Mutating a minibinder against bacterial chemotaxis protein CheW

Target, CheW: MTEQHQFCTFFLNDFFFGIDVCHVQEVIRYQEMTCVPLTPPDICGLMNLRGQIVTTIDLRCRLEMGAFSVKSISELEPEQLPYNVVIRTDNEVVSLLVDDIGDILEFTPDNFEPPPATLKGKLCQVLQGAYKVKDGFLLILDTEKVLEAKGGR

Starting binder: GFSKEELIKIFKELAESFSKKYWADYIISELENMDKEEIRKQFIEFLEKLIKLDPKYQPFLEKIEQ

In silico complex, binder last:
Amino acid sequence: MTEQHQFCTFFLNDFFFGIDVCHVQEVIRYQEMTCVPLTPPDICGLMNLRGQIVTTIDLRCRLEMGAFSVKSISELEPEQLPYNVVIRTDNEVVSLLVDDIGDILEFTPDNFEPPPATLKGKLCQVLQGAYKVKDGFLLILDTEKVLEAKGGR
Amino acid sequence: GFSKEELIKIFKELAESFSKKYWADYIISELENMDKEEIRKQFIEFLEKLIKLDPKYQPFLEKIEQ
Repeated sequence: MTEQHQFCTFFLNDFFFGIDVCHVQEVIRYQEMTCVPLTPPDICGLMNLRGQIVTTIDLRCRLEMGAFSVKSISELEPEQLPYNVVIRTDNEVVSLLVDDIGDILEFTPDNFEPPPATLKGKLCQVLQGAYKVKDGFLLILDTEKVLEAKGGR
Repeated sequence: GFSKEELIKIFKELAESFSKKYWADYIISELENMDKEEIRKQFIEFLEKLIKLDPKYQPFLEKIEQ
């Protein structure tokens, strides 16, 4: 019996990330959001996704890799716009803004490794582990830890 | 009218209805440092924006404006 885990993959800066597809509701192109008061810096805003209010996290900001700027996004060509990776947990549905999407990839659990020792800061705190890929690693995010992380202090 | 504590409770319940991780707790920590009139103003602004996304939140605004 071969059990393979499927990952929705995406890019953020020069890093290659994956989230187990069981936590991914959908991937959609960037949508305009409504900014509301009293949000932390890593919350881009809210959007209505088919009757469901979805909070959008600036994943760059949450992981301390910079931030998406609404002004910068408005100046982008359609093919340069970020994507929303909409994730679902037991408690909530949240969108993550990412730079670009990759393919769905499959790995066996035997190939799972600890995160690379060179990773530091917030990033190493939210990873489950990694898989080796050509010329690097696919870094597997722990969605619960990403949602619990406190961006910007 | 509502007390400060009642306004915070209602605001927290609303935020928890669509996001529970840290965002609702962040709102509460910010609100605890405000006086009642500032909280009311912020809550009304929040609700007005939320109602534009989904009119089903209109009753919250009516409740707060009493």

All structures and binding outcomes here are computed predictions, and none has been checked by experiment.

The first candidate changed the binder with Glu45Arg + Leu50Lys. Both sites lay in its third helix, where Glu45 rested on CheW's Pro37 and Leu50 grazed CheW's Leu46. Predicted binding was sharply reduced, and the starting design remained the current lead. No reliable pose emerged to explain this, though a charged lysine may have been a poor substitute for leucine beside a hydrophobic surface.

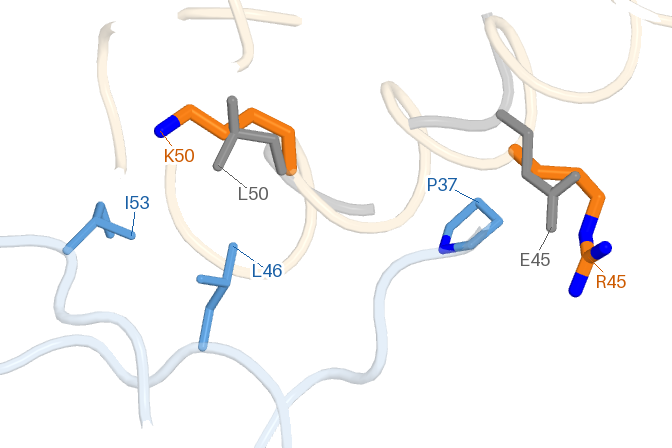
Binder mutations Leu50Lys + Glu45Arg near CheW's Pro37, Leu46 and Ile53, with old side chains gray, new ones orange and target residues blue. Only one of the repeated predictions is pictured each time, with dashes for its possible hydrogen bonds; the text goes by what most predictions agree on, which may be fewer bonds.

Next came Phe11Tyr + Lys49Ala. Phe11, in the first helix, touched CheW's Leu38, while Lys49 lay on the target's Thr34 and Val36 and hydrogen-bonded to its Cys35 backbone. This candidate ranked higher and became the current lead. Tyr11 kept the Leu38 contact, which the binder's Gln42 now shared, but Ala49 only brushed the target. The lysine's hydrogen bond was apparently dispensable, though neither mutation could be credited alone.

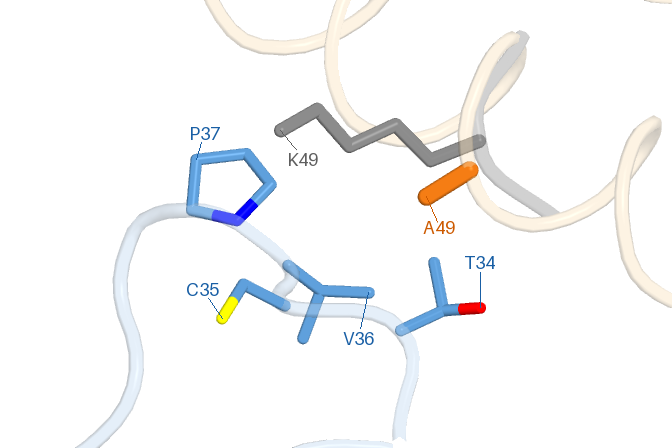
Lys49Ala beside CheW's Thr34, Cys35, Val36 and Pro37.

Tyr11Trp + Ala49His + Leu53Ile revisited both sites and added a third. The binder's Leu53, in the third helix, packed against CheW's Thr34, Leu46, Met47 and Ile53, and its backbone hydrogen-bonded to Asn48. The modelled interaction got weaker, so the lead stood. Trp11 reached the target's Pro37 and His49 made a backbone hydrogen bond to Thr34, but the new isoleucine missed CheW's Ile53. Branching close to the backbone may have fitted this patch less well.

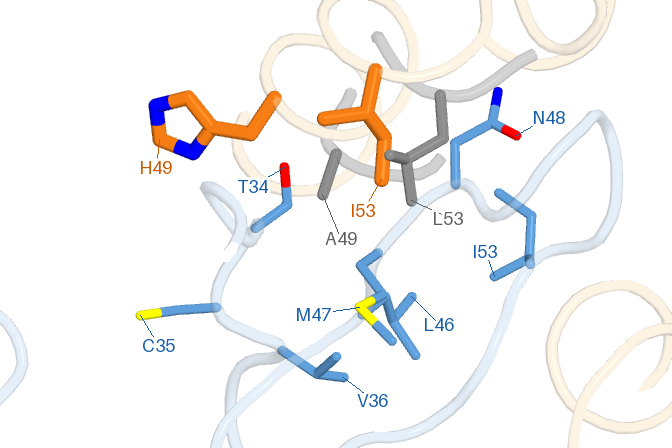
Leu53Ile + Ala49His near CheW's Thr34, Val36, Leu46, Met47 and Ile53.

In Tyr22His + Ala49Leu + Leu53Gln, the new site was the binder's loop residue Tyr22, which touched CheW's Pro40 and Lys150. The result was a predicted loss, and the mutations were dropped. His22 hydrogen-bonded to the target's Glu92 and Leu147 backbone, and Leu49 touched Thr34. Gln53 bonded to Thr34 and the Leu46 backbone but gave up most of leucine's packing, which the added hydrogen bonds probably could not repay.

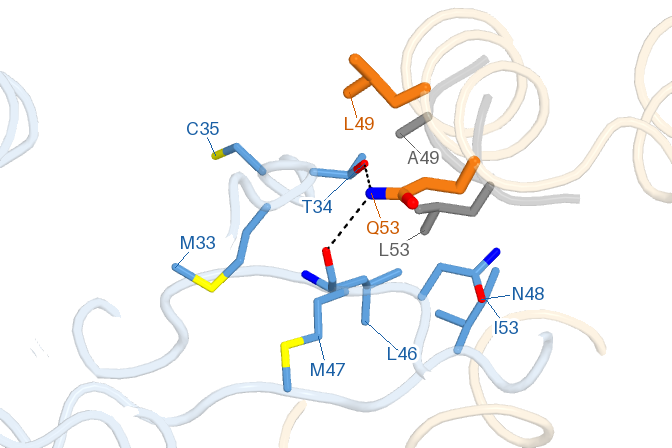
Leu53Gln + Ala49Leu near CheW's Thr34, Leu46, Met47 and Ile53.

Phe18Gln + Leu53Asn replaced two hydrophobic binder residues with amides. Like Leu53, the loop residue Phe18 touched CheW's Ile53, and its backbone also hydrogen-bonded to Thr55. The candidate ranked lower and was set aside. Gln18 scarcely reached the target, and Asn53 retained only the contact with CheW's Ile53. Polar groups seemed a poor cover for these largely nonpolar strands.

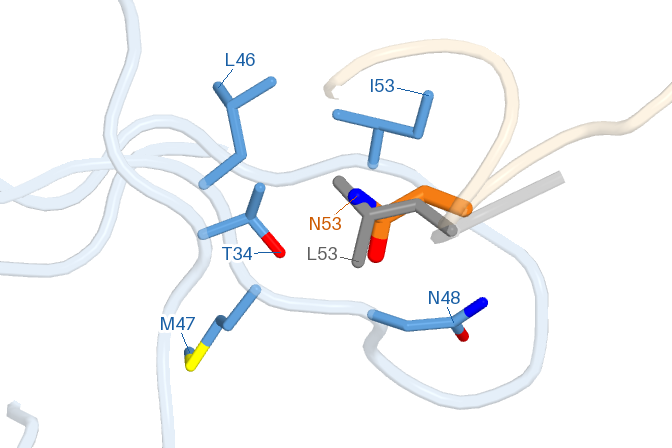
Leu53Asn beside CheW's Thr34, Leu46, Met47, Asn48 and Ile53.

Tyr22Val + Gln42Lys took the binder's ring away from CheW's Pro40 and Lys150 and altered a third-helix neighbor of the target's Leu38. Predicted binding was improved, making this the current lead. Val22 settled on CheW's Ile43 and Ile57, Lys42 stayed on Leu38, and the binder's Ser19 and Lys21 gained hydrogen bonds to the target's Glu92. The loop may have benefited from moving onto a more hydrophobic patch, although the lysine could also have contributed.

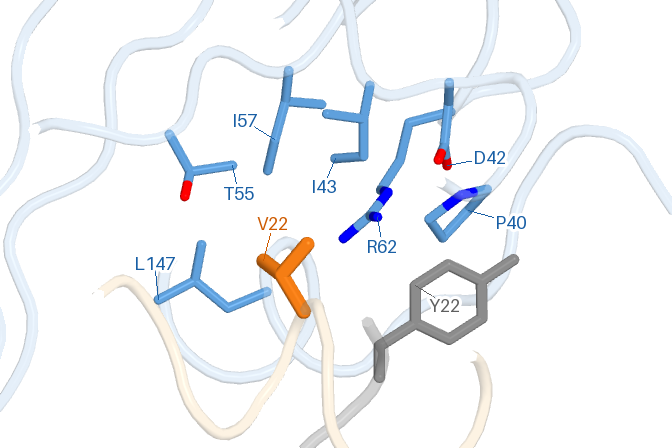
Tyr22Val near CheW's Pro40, Ile43, Thr55 and Ile57.

The following candidate carried Lys21Glu + Glu30Ser + Leu50Gln. In the binder's loop, Lys21 formed salt bridges with CheW's Glu144 and Glu148. Glu30, in the second helix, leaned on the target's Leu38, and Leu50 skimmed its Leu46 and Ile53. The combination was predicted to weaken binding and was not kept. Glu21 turned to CheW's Asn91, Ser30 had no stable contact, and Gln50 hydrogen-bonded to Thr34. Reversing a charge beside an acidic patch and uncovering Leu38 were both plausible costs.

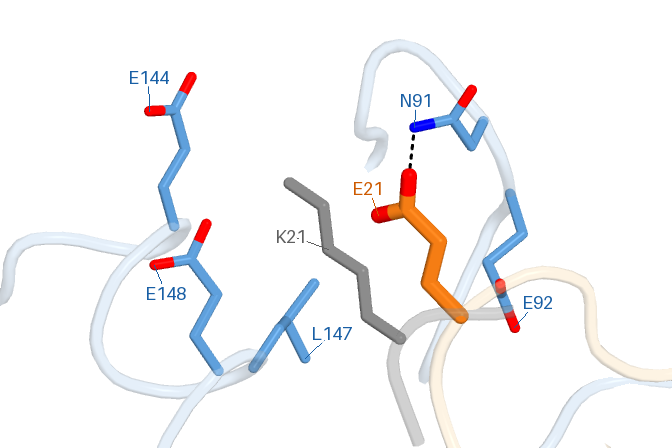
Lys21Glu near CheW's Asn91, Glu92, Glu144, Leu147 and Glu148.

Phe18Ala + Val22Phe + Glu30Arg shifted bulk along the binder's loop. Beforehand, Phe18 touched CheW's Ile53, Val22 its Ile43 and Ile57, and Glu30 its Leu38. The modelled interaction got stronger, and the candidate took over as the current lead. Ala18 made little contact, but Phe22 spread across the target's Thr55, Glu92, Val94 and Leu147, and Arg30 added a hydrogen bond to the Leu38 backbone. The binder's Lys21 lost its salt bridges, suggesting that better packing could outweigh them.

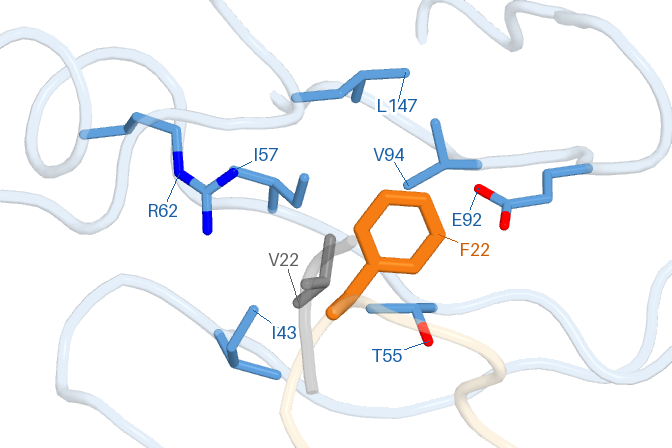
Val22Phe among CheW's Ile43, Thr55, Ile57, Glu92, Val94 and Leu147.

Lys20Arg + Lys21Leu + Leu53Tyr changed two loop lysines that now only grazed CheW around Glu92, along with the leucine on its Leu46 and Met47. Predicted binding was reduced, leaving the lead in place. Arg20 formed salt bridges with the target's Glu144 and Glu148, and Tyr53 hydrogen-bonded to Thr34. However, the pose shifted, and Leu21 took up CheW's Thr55 and Val94 as Phe22 left them. Displacing that ring may have cost more than the new contacts returned.

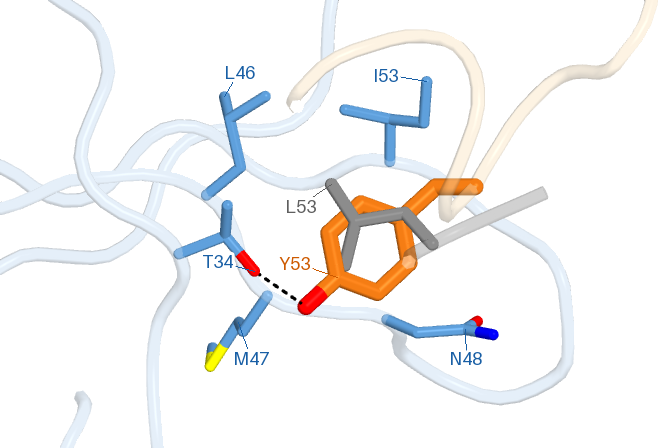
Leu53Tyr beside CheW's Thr34, Leu46, Met47, Asn48 and Ile53.

Phe22Tyr + Arg30Leu + Met34Phe added a hydroxyl to the binder's ring on CheW's Val94 and Leu147. It also replaced Arg30, which held the target's Leu38, and Met34, a loop residue that barely reached it. This candidate ranked far lower and was discarded. With no dependable pose, the cause stayed open. The hydroxyl might have suited the nonpolar site poorly, and Leu30 could not supply arginine's hydrogen bond.

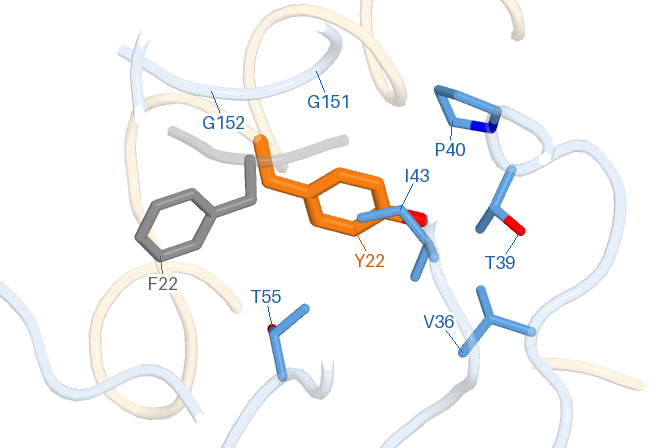
Phe22Tyr with CheW's Val36, Thr39, Pro40, Ile43 and Thr55.

Phe22Val + Ala49Leu shrank that same ring and enlarged the binder's alanine on CheW's Thr34. A large predicted loss followed, so the lead held. Val22 touched only the target's Ile57. Leu49 added Val36, but the binder's Glu45 and Phe46 lost Pro37. Valine had served in an earlier lead that still carried Phe18, so the loop may since have come to depend on Phe22, or Leu49 may have disturbed the third helix.

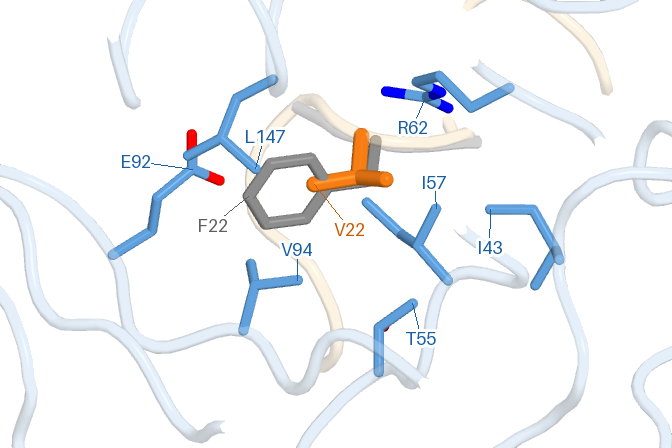
Phe22Val near CheW's Thr55, Ile57, Glu92, Val94 and Leu147.

Lys20Gln + Lys21Ser + Trp23Tyr rewrote three loop positions. The binder's lysines were at the fringe of the interface, whereas Trp23 covered CheW's Val36, Thr39, Pro40, Ile43, Leu46 and Thr55, hydrogen-bonding to the last. The mutations were predicted to strengthen binding and produced a new current lead. Gln20 and Ser21 made only light contact. Tyr23 gave up Val36 and Leu46 but kept the rest, while the binder's Ser19 gained packing on the target's Val54 and hydrogen bonds with Thr55. Together, the smaller residues perhaps let the loop sit closer to that strand.

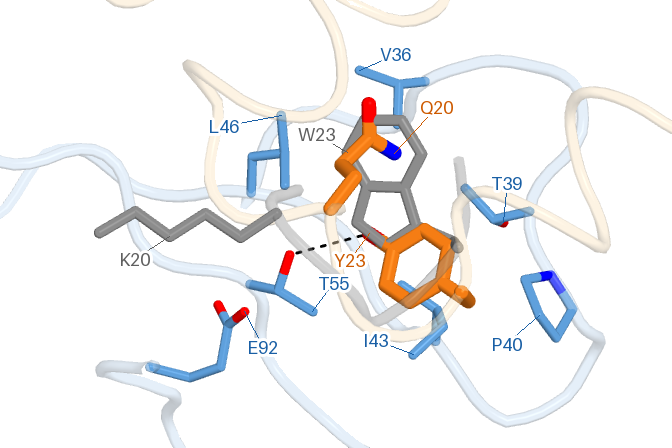
Trp23Tyr + Lys20Gln near CheW's Thr39, Pro40, Ile43, Thr55 and Glu92.

Tyr23Leu + Leu53Met removed the binder's ring from CheW's Thr39, Pro40, Ile43 and Thr55, and put a more flexible chain on its Leu46 and Met47. The modelled interaction got much weaker, and neither mutation was retained. Met53 reproduced leucine's contacts, but Leu23 held only the target's Thr39, and Ser19 lost its hydrogen bonds to Thr55. That pattern pointed to the missing tyrosine as the likelier cause.

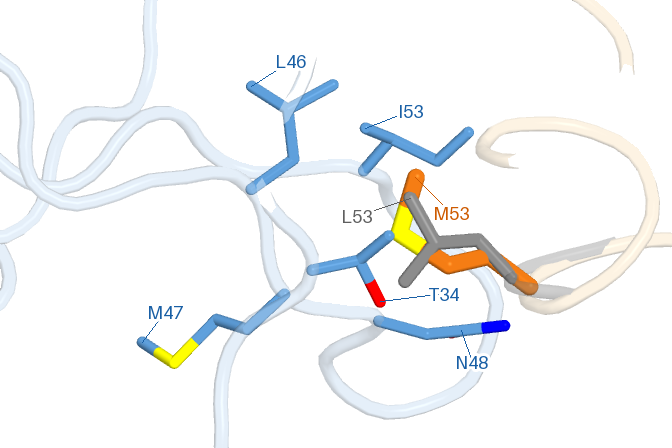
Leu53Met beside CheW's Thr34, Leu46, Met47, Asn48 and Ile53.

Tyr23Glu + Lys42Arg put an acid in place of the same tyrosine and exchanged the binder's basic residue on CheW's Leu38. Predicted binding fell steeply, and the lead was kept. Arg42 still touched Leu38. Glu23 formed a salt bridge with the target's Arg153 but abandoned Thr39, Ile43 and Thr55, and Ser19 again lost its strand contacts. An ion pair seemed unable to replace the ring's packing.

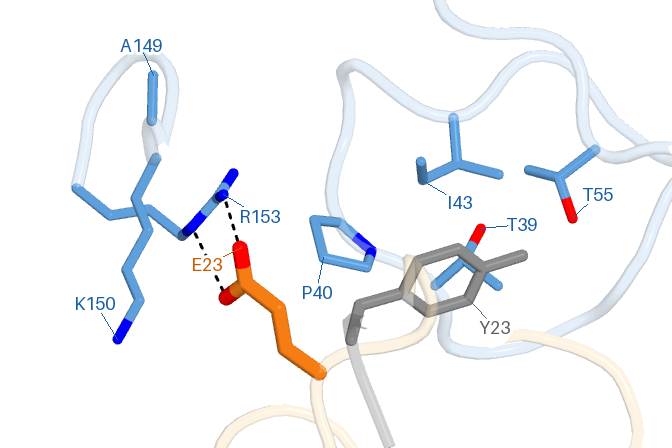
Tyr23Glu near CheW's Thr39, Pro40, Ile43, Thr55, Lys150 and Arg153.

Arg30Glu + Leu50Phe + Asp54Ser involved the binder's arginine on CheW's Leu38, its leucine just reaching Leu46, and a loop aspartate lightly touching Asn48 and Ile53. The candidate ranked far below the lead, which stayed. Phe50 packed on the target's Leu46, Glu30 nearly lost Leu38, and Ser54 remained marginal. Ser19's hydrogen bonds to CheW's Thr55 also vanished. Since earlier leads had carried Glu30, these local changes did not readily explain so large a drop.

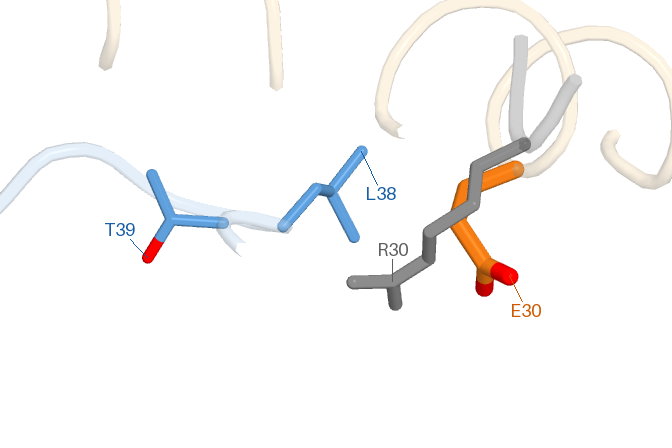
Arg30Glu beside CheW's Leu38 and Thr39.

Tyr23Leu + Tyr26Glu + Met34Phe altered the binder's loop tyrosine together with Tyr26, a second-helix residue lying across CheW's Leu38, Thr39, Pro40 and Arg153. Met34 by now also rested on Leu38. Predicted binding was greatly reduced, and the set was rejected. Phe34 kept its contact, but Leu23 hardly met the target, Glu26 touched only Pro40 and Lys150, and Ser19 let go of Thr55. Removing both rings probably left this CheW loop poorly covered.

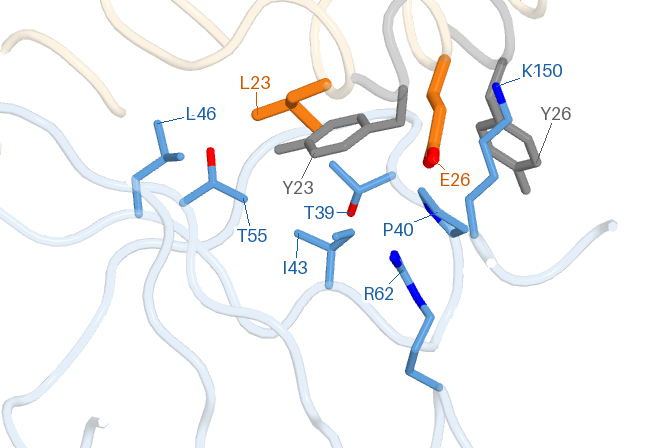
Tyr26Glu + Tyr23Leu near CheW's Thr39, Pro40, Ile43, Thr55 and Lys150.

Ala18Val + Asp54Val + Tyr57Ile changed three binder residues around CheW's Ile53. Ala18 and the fourth-helix Tyr57 packed against it, and Asp54 grazed it. The outcome was a large predicted loss, with no change of lead. Val18 moved to the target's Leu46, the binder's Val54 remained peripheral, and its Ile57 made no lasting contact. Branched side chains may have lacked the shape or reach to enclose CheW's Ile53, so added hydrophobicity was not enough.

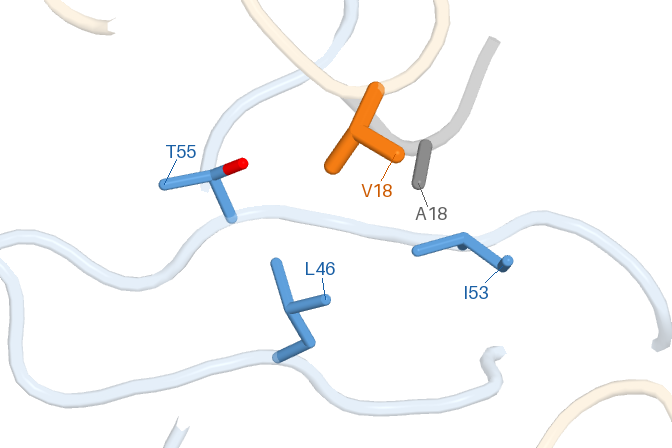
Ala18Val near CheW's Leu46, Ile53 and Thr55.

Tyr23Trp + Leu50Gln + Leu53Asp restored the larger ring at the binder's contact with CheW's Pro40 and Thr55, and made both leucines near the target's Leu46 polar. This ranked much lower and was not carried forward. No credible pose was obtained. Tryptophan had worked in earlier leads, so a charged aspartate facing the hydrophobic patch was a likelier culprit, though this was not tested separately.

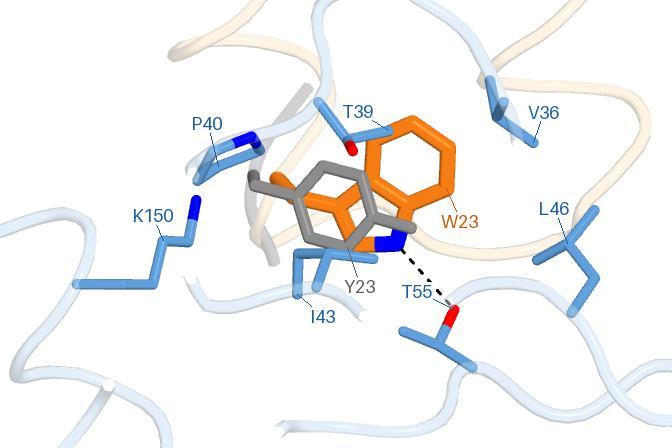
Tyr23Trp near CheW's Val36, Thr39, Pro40, Ile43, Leu46 and Thr55.

Phe46Leu + Leu53Phe swapped two side chains in the binder's third helix, where Phe46 lay on CheW's Val36 and Pro37, and Leu53 on its Thr34, Leu46, Met47 and Ile53. Predicted binding was essentially unchanged, and the current lead was retained. The new leucine kept both contacts. Phe53 covered the old patch and packed on Asn48, though it lacked the backbone hydrogen bond, and the binder's Tyr57 lost CheW's Ile53. Both sites appeared to tolerate this exchange of hydrophobic shapes.

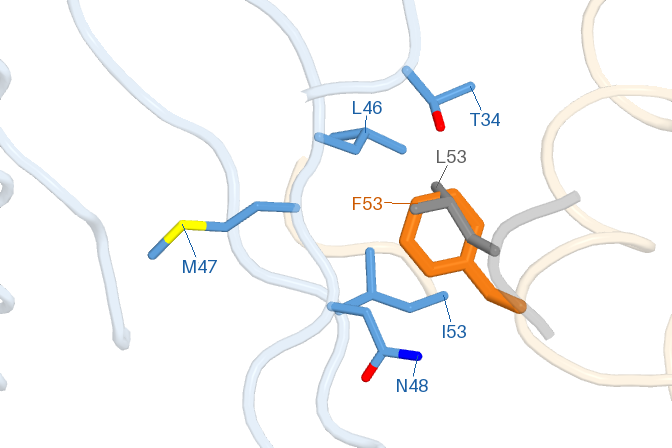
Leu53Phe beside CheW's Thr34, Leu46, Met47, Asn48 and Ile53.

The best design overall was therefore the lead formed by Lys20Gln + Lys21Ser + Trp23Tyr, which also carried Phe11Tyr + Phe18Ala + Tyr22Phe + Glu30Arg + Gln42Lys + Lys49Ala relative to the start. It ranked far higher than the starting binder, with a confidently predicted interface.

Final binder: GFSKEELIKIYKELAESASQSFYADYIISRLENMDKEEIRKKFIEFLEALIKLDPKYQPFLEKIEQ

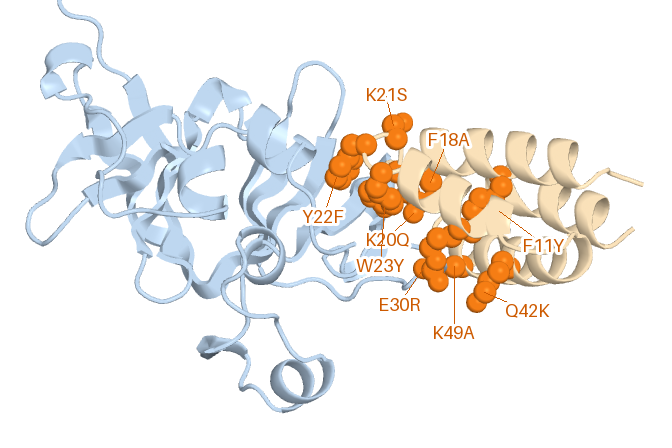
The final complex, with CheW pale blue, the binder pale orange and side chains that differ from the start as orange spheres.

Against CheW, the predictions favored close nonpolar packing supported by a few hydrogen bonds, with the caveat that every candidate combined mutations. In the binder's loop, they favored phenylalanine at 22 against the target's Ile57, Val94 and Leu147, and an aromatic at 23, tyrosine in the best design, against Thr39, Pro40, Ile43 and Thr55. Small neighbors accompanied these rings, with the binder's Ser19 hydrogen-bonding to CheW's Thr55 and Val93.

CheW's Leu38 was best surrounded by rings and long side chains, supplied by the binder's Tyr26, Ile27, Arg30, Leu31, Met34 and Lys42. Binder position 46 suited a hydrophobic residue over the target's Val36 and Pro37, and position 49 did well as alanine. Position 53 favored leucine or phenylalanine on CheW's Leu46 and Met47, with the binder's Ala18 and Tyr57 flanking the target's Ile53.

The predictions disfavored candidates that put polar or charged residues at binder positions 50 and 53, enlarged Ala49, or stripped rings from positions 22, 23, 26 and 57 once the loop had settled. New salt bridges did not rescue predicted binding when that packing was lost.